Substitutions in a minibinder directed at an ArsR-type helix-turn-helix protein

The target is an HTH ArsR-type domain-containing protein from Acetobacteraceae, and the sequence used may represent a single domain. The binder is a helical miniprotein of 84 residues.

Target sequence: MSALTPESARKLSEFLKIYTQPQRLLILDTLLRGERAVSDIENETGVTQPTLSQQLATLRRAGVIVARRASRAIFYALASDAETRRVRLLLGVANDASLPADTPSPFLDAVSPPRRDSGASFARVHPLL

Starting binder sequence: PPDPGLSPEEFAREQQRLLQEMWALHQAAVGEKVASMSGGEARRFRREARDAWVIFVDGIDDNPELSLAEQEALFEDHLRELRQ

Predicted complex (target, then binder):
Amino acid sequence: MSALTPESARKLSEFLKIYTQPQRLLILDTLLRGERAVSDIENETGVTQPTLSQQLATLRRAGVIVARRASRAIFYALASDAETRRVRLLLGVANDASLPADTPSPFLDAVSPPRRDSGASFARVHPLL
Amino acid sequence: PPDPGLSPEEFAREQQRLLQEMWALHQAAVGEKVASMSGGEARRFRREARDAWVIFVDGIDDNPELSLAEQEALFEDHLRELRQ
């Protein structure tokens, strides 16, 4: 990725705003744990109607979440593994103490999987963007 | 545009106001309906009504070409179904 320009910084800022509204962050945090019915999202986040419906619609139109209809209910999930990784990264910024103290080189995007019988492996953190 | 007298920002703002009004009316209709129900019946109806609300809003979202007036008409159908 080349260095940011004023134009690409503006585009990045607009992109980040899709995720970084407080109520959307609460919704996305809940969806990291799996698919949820709207009532579960409401109970777990405290975001109430009609705002909850508006936030879910915004996230869905942006392609961040998907809806699945099942009989008389709608369930929401993060749209992809890529969105899940992005959301996990964004929420990890709020928990800076959770970042590894010795962040390894980017080669950990090609990190060897943990061996079953090994004591530890280190995951390397990439900038996700 | 669905309401040609409104900018996209104005349409979104007015849609947000309309949705808040619809939710208040939805809650009032649910309250009227459950007033004569047992606790178990009321809990079931409230859950079903919330699901119906979610489906209604999903339908609005799936149809971005709908004017505010058309959204109001669809909401009137939603209330009629809820009150049955």

The site centers on a target helix bearing Pro50, Ser53, Gln54, Ala57, Arg60 and Arg61. Beside it lie Val38, Gln49 and a strand-and-loop region carrying Arg69, Arg72 and Ile74. The starting binder meets this surface mainly through its second helix, with help from the first.

All structures are computer-generated, and all effects on binding are predicted from them rather than measured. Each round alters the template, meaning the best design so far, and is compared with it.

Round 1 introduces D62S in the binder's second helix, where Asp62 forms a salt bridge with target Arg60. There is reason to expect that this makes binding much stronger. Ser62 hydrogen bonds to the same arginine, while binder Asp61 loses its salt bridges to target Arg60 and Arg61. A small neutral partner may suit this spot, although the contacts do not explain so large a gain. The variant becomes the template.

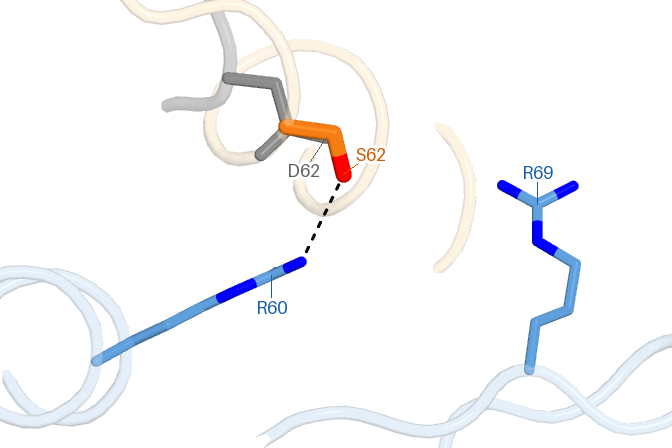
D62S with target Arg60 and Arg69, showing the old side chain in gray, the new one in orange and target residues in blue. Here and below, any dashes link polar atoms that lie close in one sampled model; the text goes by what most predictions agree on, which may be fewer bonds.

Round 2 tests L19T+W53F. Binder Leu19 rests against target Ser53 and Gln54, and binder Trp53 hydrogen bonds to target Gln49 and Ser53. The likely effect, as modelled, is that binding gets stronger. Thr19 contacts target Pro50 and Gln54, Phe53 lies against target Pro50 and Ser53, and binder Gln16 exchanges a backbone hydrogen bond with target Gln54 for a side-chain one. The smaller ring may fit the helix better, but this round cannot separate the substitutions. Both are carried forward.

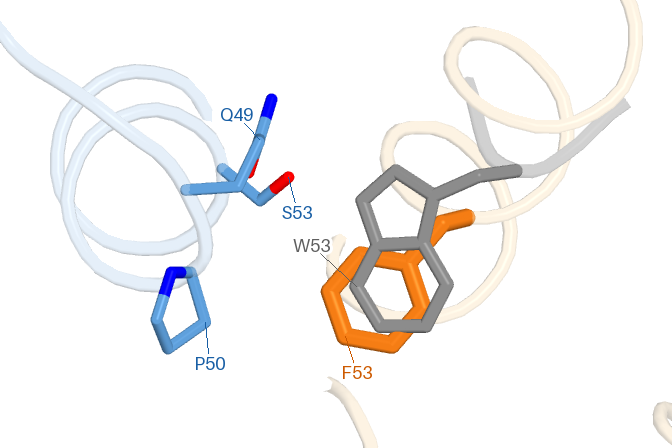
W53F with target Gln49, Pro50 and Ser53.

Round 3 applies F53L+V54Y. Binder Phe53 covers target Pro50 and Ser53, while binder Val54 sits against target Val38 and Tyr76. Our model estimates that the pair greatly diminishes binding. No reliable placement of the binder emerges, so new contacts cannot be assigned. Tyrosine may be too bulky for the space valine fills, and losing the phenyl ring could also contribute. The template is unchanged.

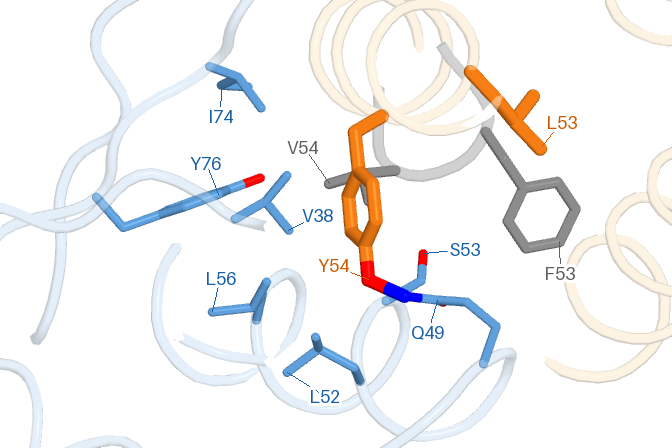
F53L+V54Y with target residues including Val38, Ser53, Ile74 and Tyr76.

Round 4 makes D51V+V54E. Binder Asp51 touches target Ala73 and Ile74 and hydrogen bonds to the Ile74 backbone, and binder Val54 meets target Val38 and Tyr76. The pair is predicted to make binding much weaker. The binder shifts, leaving Val51 against target Arg72 and Glu54 against target Val38. Losing the backbone bond and placing a charge on a nonpolar patch are both plausible costs. Neither substitution is kept.

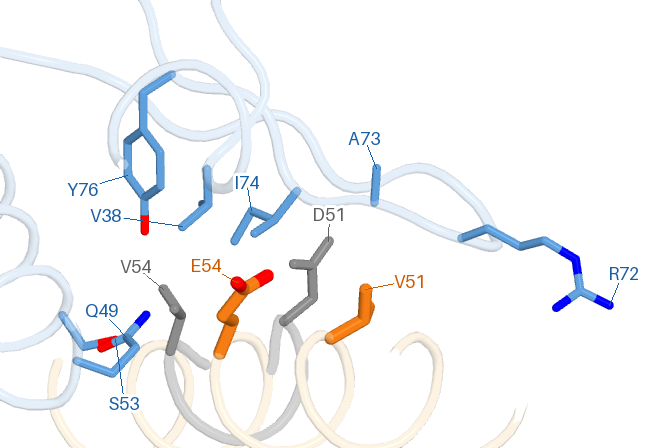
D51V+V54E with target residues including Val38, Arg72, Ile74 and Tyr76.

In round 5, T19N+V57S alters binder Thr19, which contacts target Pro50 and Gln54, and binder Val57, which contacts target Ser53 and Gln54. The predicted effect is that binding gets far weaker. The modelled arrangement is too uncertain to interpret. Both substitutions remove methyl groups facing the target helix, so either could loosen the packing. The template stands.

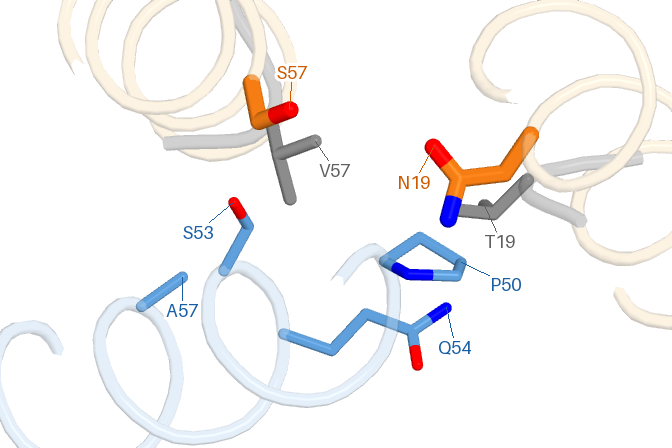
T19N+V57S with target Pro50, Ser53, Gln54 and Ala57.

Round 6 tests V54S alone, replacing the binder valine that lies against target Val38 and Tyr76. Our model estimates that it sharply diminishes binding. Ser54 still touches Val38 and hydrogen bonds to target Gln49, but it loses Tyr76, and binder Asp51 loses its bond to the target Ile74 backbone. The new polar contact apparently cannot make up for these losses, and valine is retained.

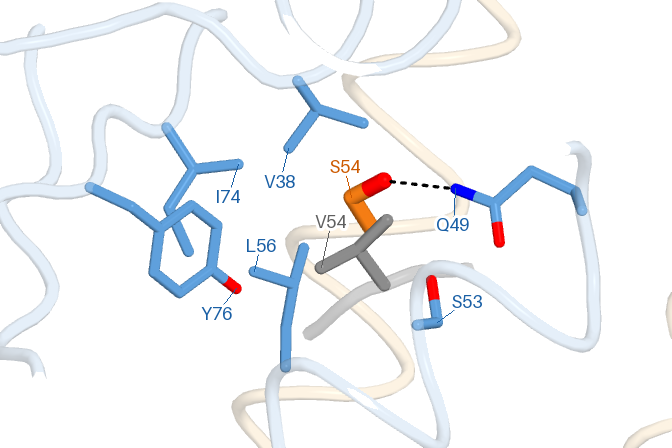
V54S with target residues including Val38, Gln49 and Tyr76.

Round 7 introduces F53I+D58L. Binder Phe53 rests on target Pro50 and Ser53, and binder Asp58 forms a salt bridge with target Arg60. Binding is expected to become much weaker. The binder adopts a different pose, in which Ile53 has no consistent partner and Leu58 meets target Val38, Ser53 and Tyr76. The leucine may be drawn to the patch normally occupied by binder Val54, though its effect is not isolated. The pair is discarded.

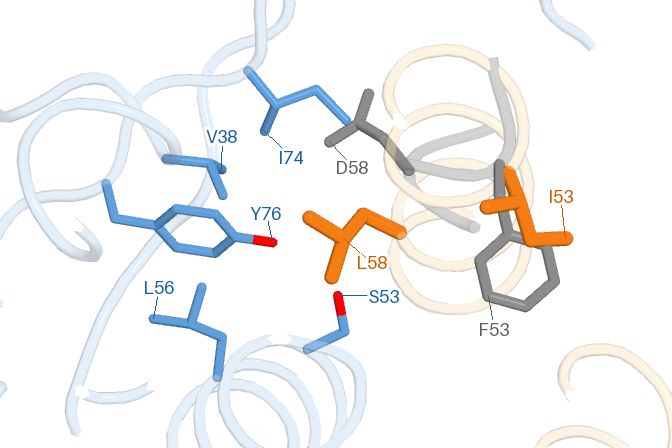
F53I+D58L with target Val38, Ser53 and Tyr76, the old binder superimposed on the new pose.

Round 8 applies T19W+V57H, where binder Thr19 touches target Pro50 and Gln54 and binder Val57 touches target Ser53 and Gln54. The predicted effect is that binding gets weaker. His57 keeps the valine's partners, but the binder shifts and Trp19 only grazes those of the threonine. Binder Gln16 also loses its hydrogen bond to target Gln54. The larger side chains may prevent close seating against the helix, and neither is adopted.

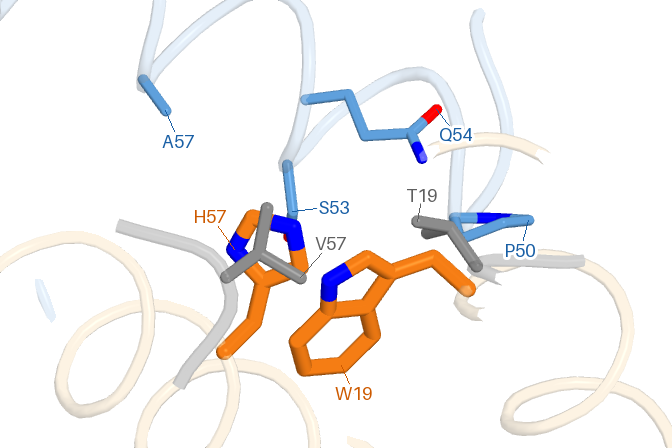
T19W+V57H with target Pro50, Ser53, Gln54 and Ala57.

Round 9 makes R50T. Binder Arg50 lies along target Ser39 and Gln49 and forms a salt bridge with target Glu42. Our model estimates that the substitution boosts binding. Thr50 keeps only the Gln49 contact, so the contacts offer no clear explanation. One possibility is that a short neutral side chain is less costly to immobilize and better tolerated near an arginine-rich surface. R50T joins the template.

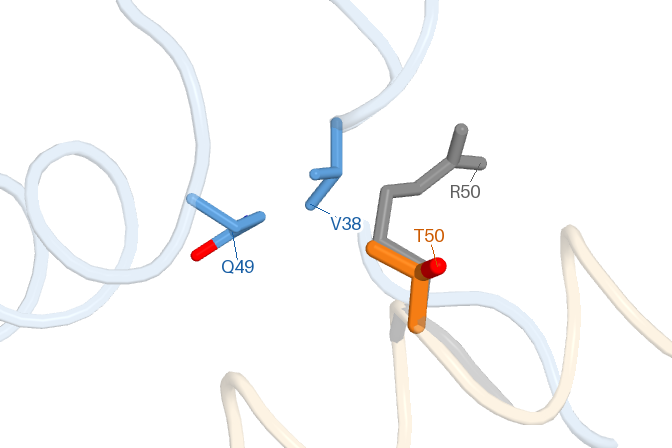
R50T with target Val38 and Gln49, the old binder superimposed on the new pose.

Round 10 tests V54M. In the new template, binder Val54 nestles among target Val38, Ser53 and Tyr76. There is reason to expect that methionine makes binding much weaker. Met54 contacts target Ser53 and Ile74, and the binder moves so that its Thr19 leaves target Pro50 and Gln54 to hydrogen bond with target Arg61. Nonpolar character alone therefore seems insufficient, and the compact shape of valine probably matters too. Val54 stays.

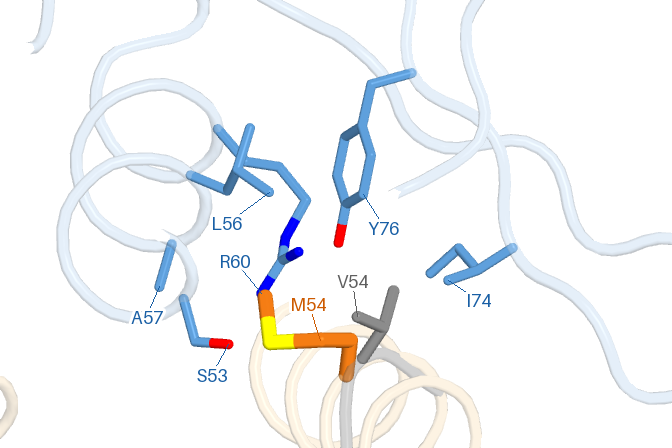
V54M with target residues including Ser53, Ile74 and Tyr76, the old binder superimposed on the new pose.

In round 11, I55M+V57Q replaces binder Ile55, which leans on target Arg69 and Ile74, and binder Val57, which meets target Ser53 and Gln54. The likely effect, as computed, is that binding gets far weaker. In a shifted pose, Met55 retains only Ile74 and Gln57 only Ser53, while binder Asp51 leaves target Val38. Flexible side chains may pack less snugly here than beta-branched ones, although the responsibility cannot be divided. The template is retained.

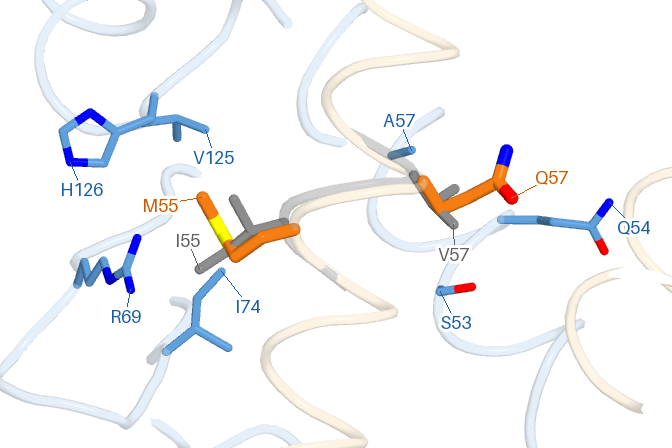
I55M+V57Q with target residues including Ser53, Gln54, Arg69 and Ile74.

Round 12 applies F53W, restoring the starting residue where binder Phe53 covers target Pro50 and Ser53. Our model estimates that this greatly diminishes binding. Trp53 touches Pro50 and hydrogen bonds to target Gln49 and Ser53, but binder Thr50, Asp51 and Ile55 lose contact with target Gln49, Val38 and Ile74, respectively. The larger ring appears to gain its bonds at the expense of neighboring packing, which suggests that W53F helped in round 2. Phenylalanine is kept.

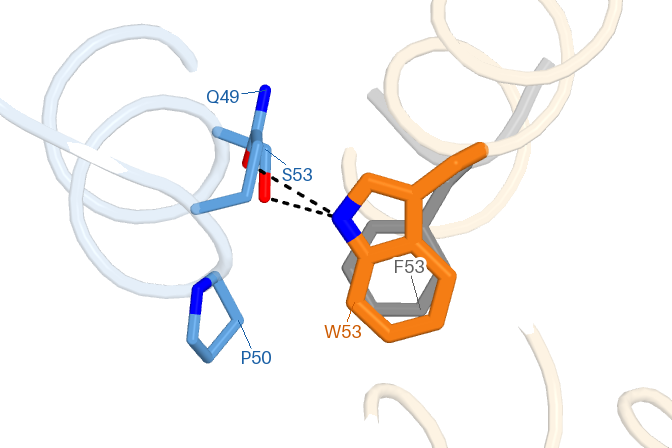
F53W with target Gln49, Pro50 and Ser53.

Round 13 introduces D61L at a binder aspartate lying against target Ala57 and Arg61. The substitution is predicted to make binding weaker. Leu61 contacts target Gln54 and Ala57 and makes a backbone hydrogen bond with target Arg61, but the pose shifts and binder Gln16 loses its bond to Gln54. An acidic residue may complement the nearby target arginines even without a salt bridge. Asp61 remains.

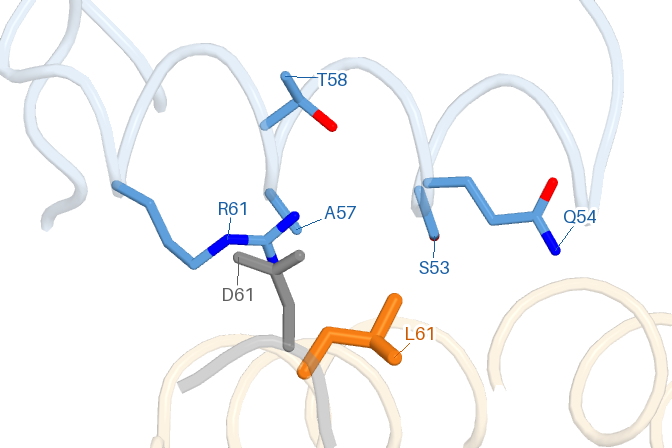
D61L with target residues including Gln54, Ala57 and Arg61.

Round 14 makes T19I+I55K. Binder Thr19 adjoins target Pro50 and Gln54, and binder Ile55 adjoins target Arg69 and Ile74. The predicted effect is that binding gets much weaker. The binder shifts, Ile19 keeps only Gln54, and Lys55 contacts target Arg72 and Ile74 while hydrogen bonding to the target Ser71 backbone. A positive charge among arginines may be unfavorable, though the change at position 19 could also matter. Both substitutions are dropped.

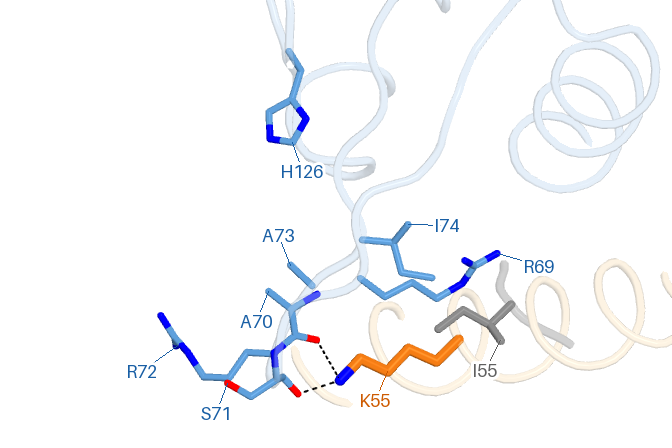
I55K with target residues including Arg69, Ser71, Arg72 and Ile74.

Round 15 tests D58Y, at the binder aspartate that forms a salt bridge with target Arg60. Our model estimates that it diminishes binding. Tyr58 lies against target Arg60, Ala67 and Ile74, but the pose shifts and binder Thr19 loses target Pro50. The broader aromatic contact seemingly fails to compensate for the lost charge pair and the displacement. The template keeps Asp58.

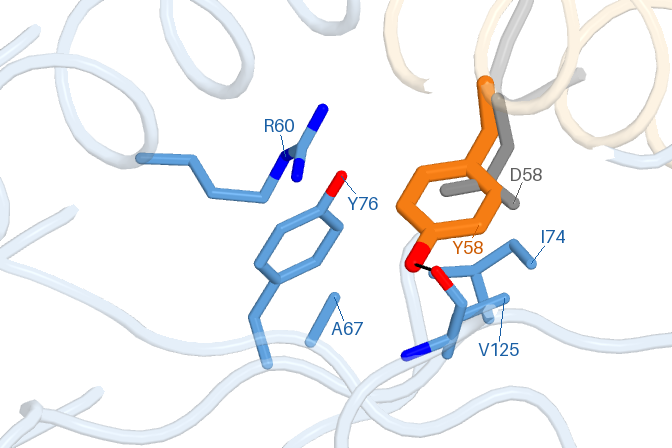
D58Y with target residues including Arg60, Ala67 and Ile74, the old binder superimposed on the new pose.

Round 16 applies W23T in the binder's first helix, where Trp23 rests on target Gln49 and Pro50. Binding is expected to become far weaker. The binder can no longer be positioned with confidence. Aromatic rings often pack well against proline, and threonine is probably too short to cover the same surface. Trp23 is retained.

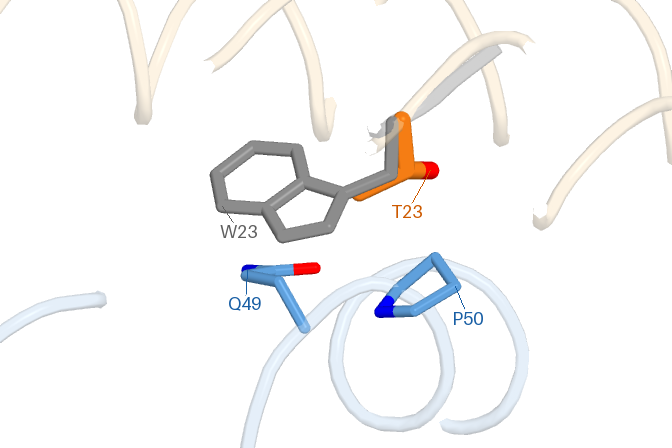
W23T with target Gln49 and Pro50, the variant superimposed on the template's pose.

Round 17 introduces N63R in a binder loop, where Asn63 touches target Phe122. The expected effect is that binding gets neither appreciably stronger nor weaker. Arg63 makes no persistent contact with the target, which suggests that the asparagine's contact contributes little. The template is unchanged.

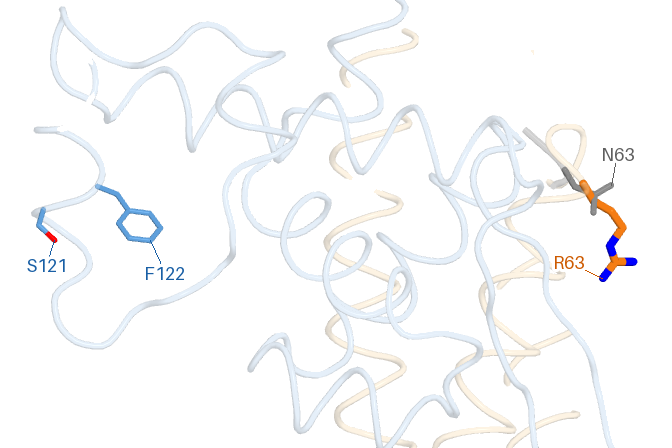
N63R with target Ser121 and Phe122.

The best design overall is the template from round 9, which carries L19T+R50T+W53F+D62S. It is predicted to bind much more strongly than the starting design, and its interface is modelled with confidence.

Final binder sequence: PPDPGLSPEEFAREQQRLTQEMWALHQAAVGEKVASMSGGEARRFRREATDAFVIFVDGIDSNPELSLAEQEALFEDHLRELRQ

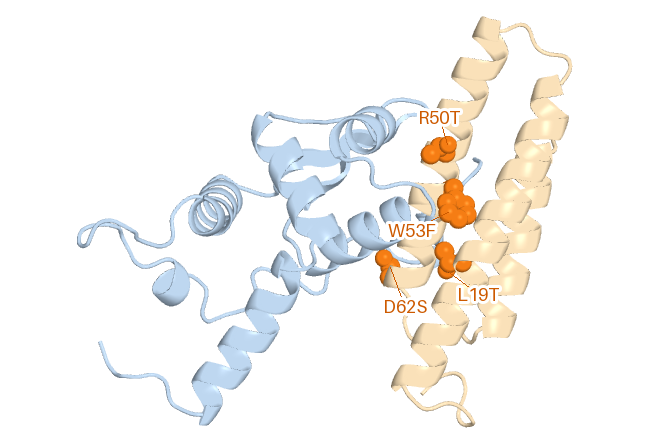
The final complex, with the target in pale blue, the binder in pale orange and side chains that differ from the start as orange spheres.

The predictions favor a closely fitted nonpolar core. Binder Trp23 and Phe53 supply aromatic surfaces around target Pro50, with phenylalanine preferred to tryptophan at position 53. Position 54 calls for a compact hydrophobic residue against target Val38 and Tyr76, as valine outperforms both serine and methionine. Beta-branched Thr19, Ile55 and Val57 also appear suitable on the binder, although they were varied only in paired substitutions.

Around this core, the predictions favor acidic binder residues at 58 and 61, facing target Arg60 and Arg61, and small hydroxyl-bearing residues at 50 and 62. The best design also keeps hydrogen bonds from binder Asp51 to the target Ile74 backbone and from binder Gln16 to target Gln54. The models argue against enlarging core side chains, shortening Trp23 and, less certainly, placing charges at 54 or 55. An added hydrogen bond is generally not predicted to help when it disturbs the surrounding packing.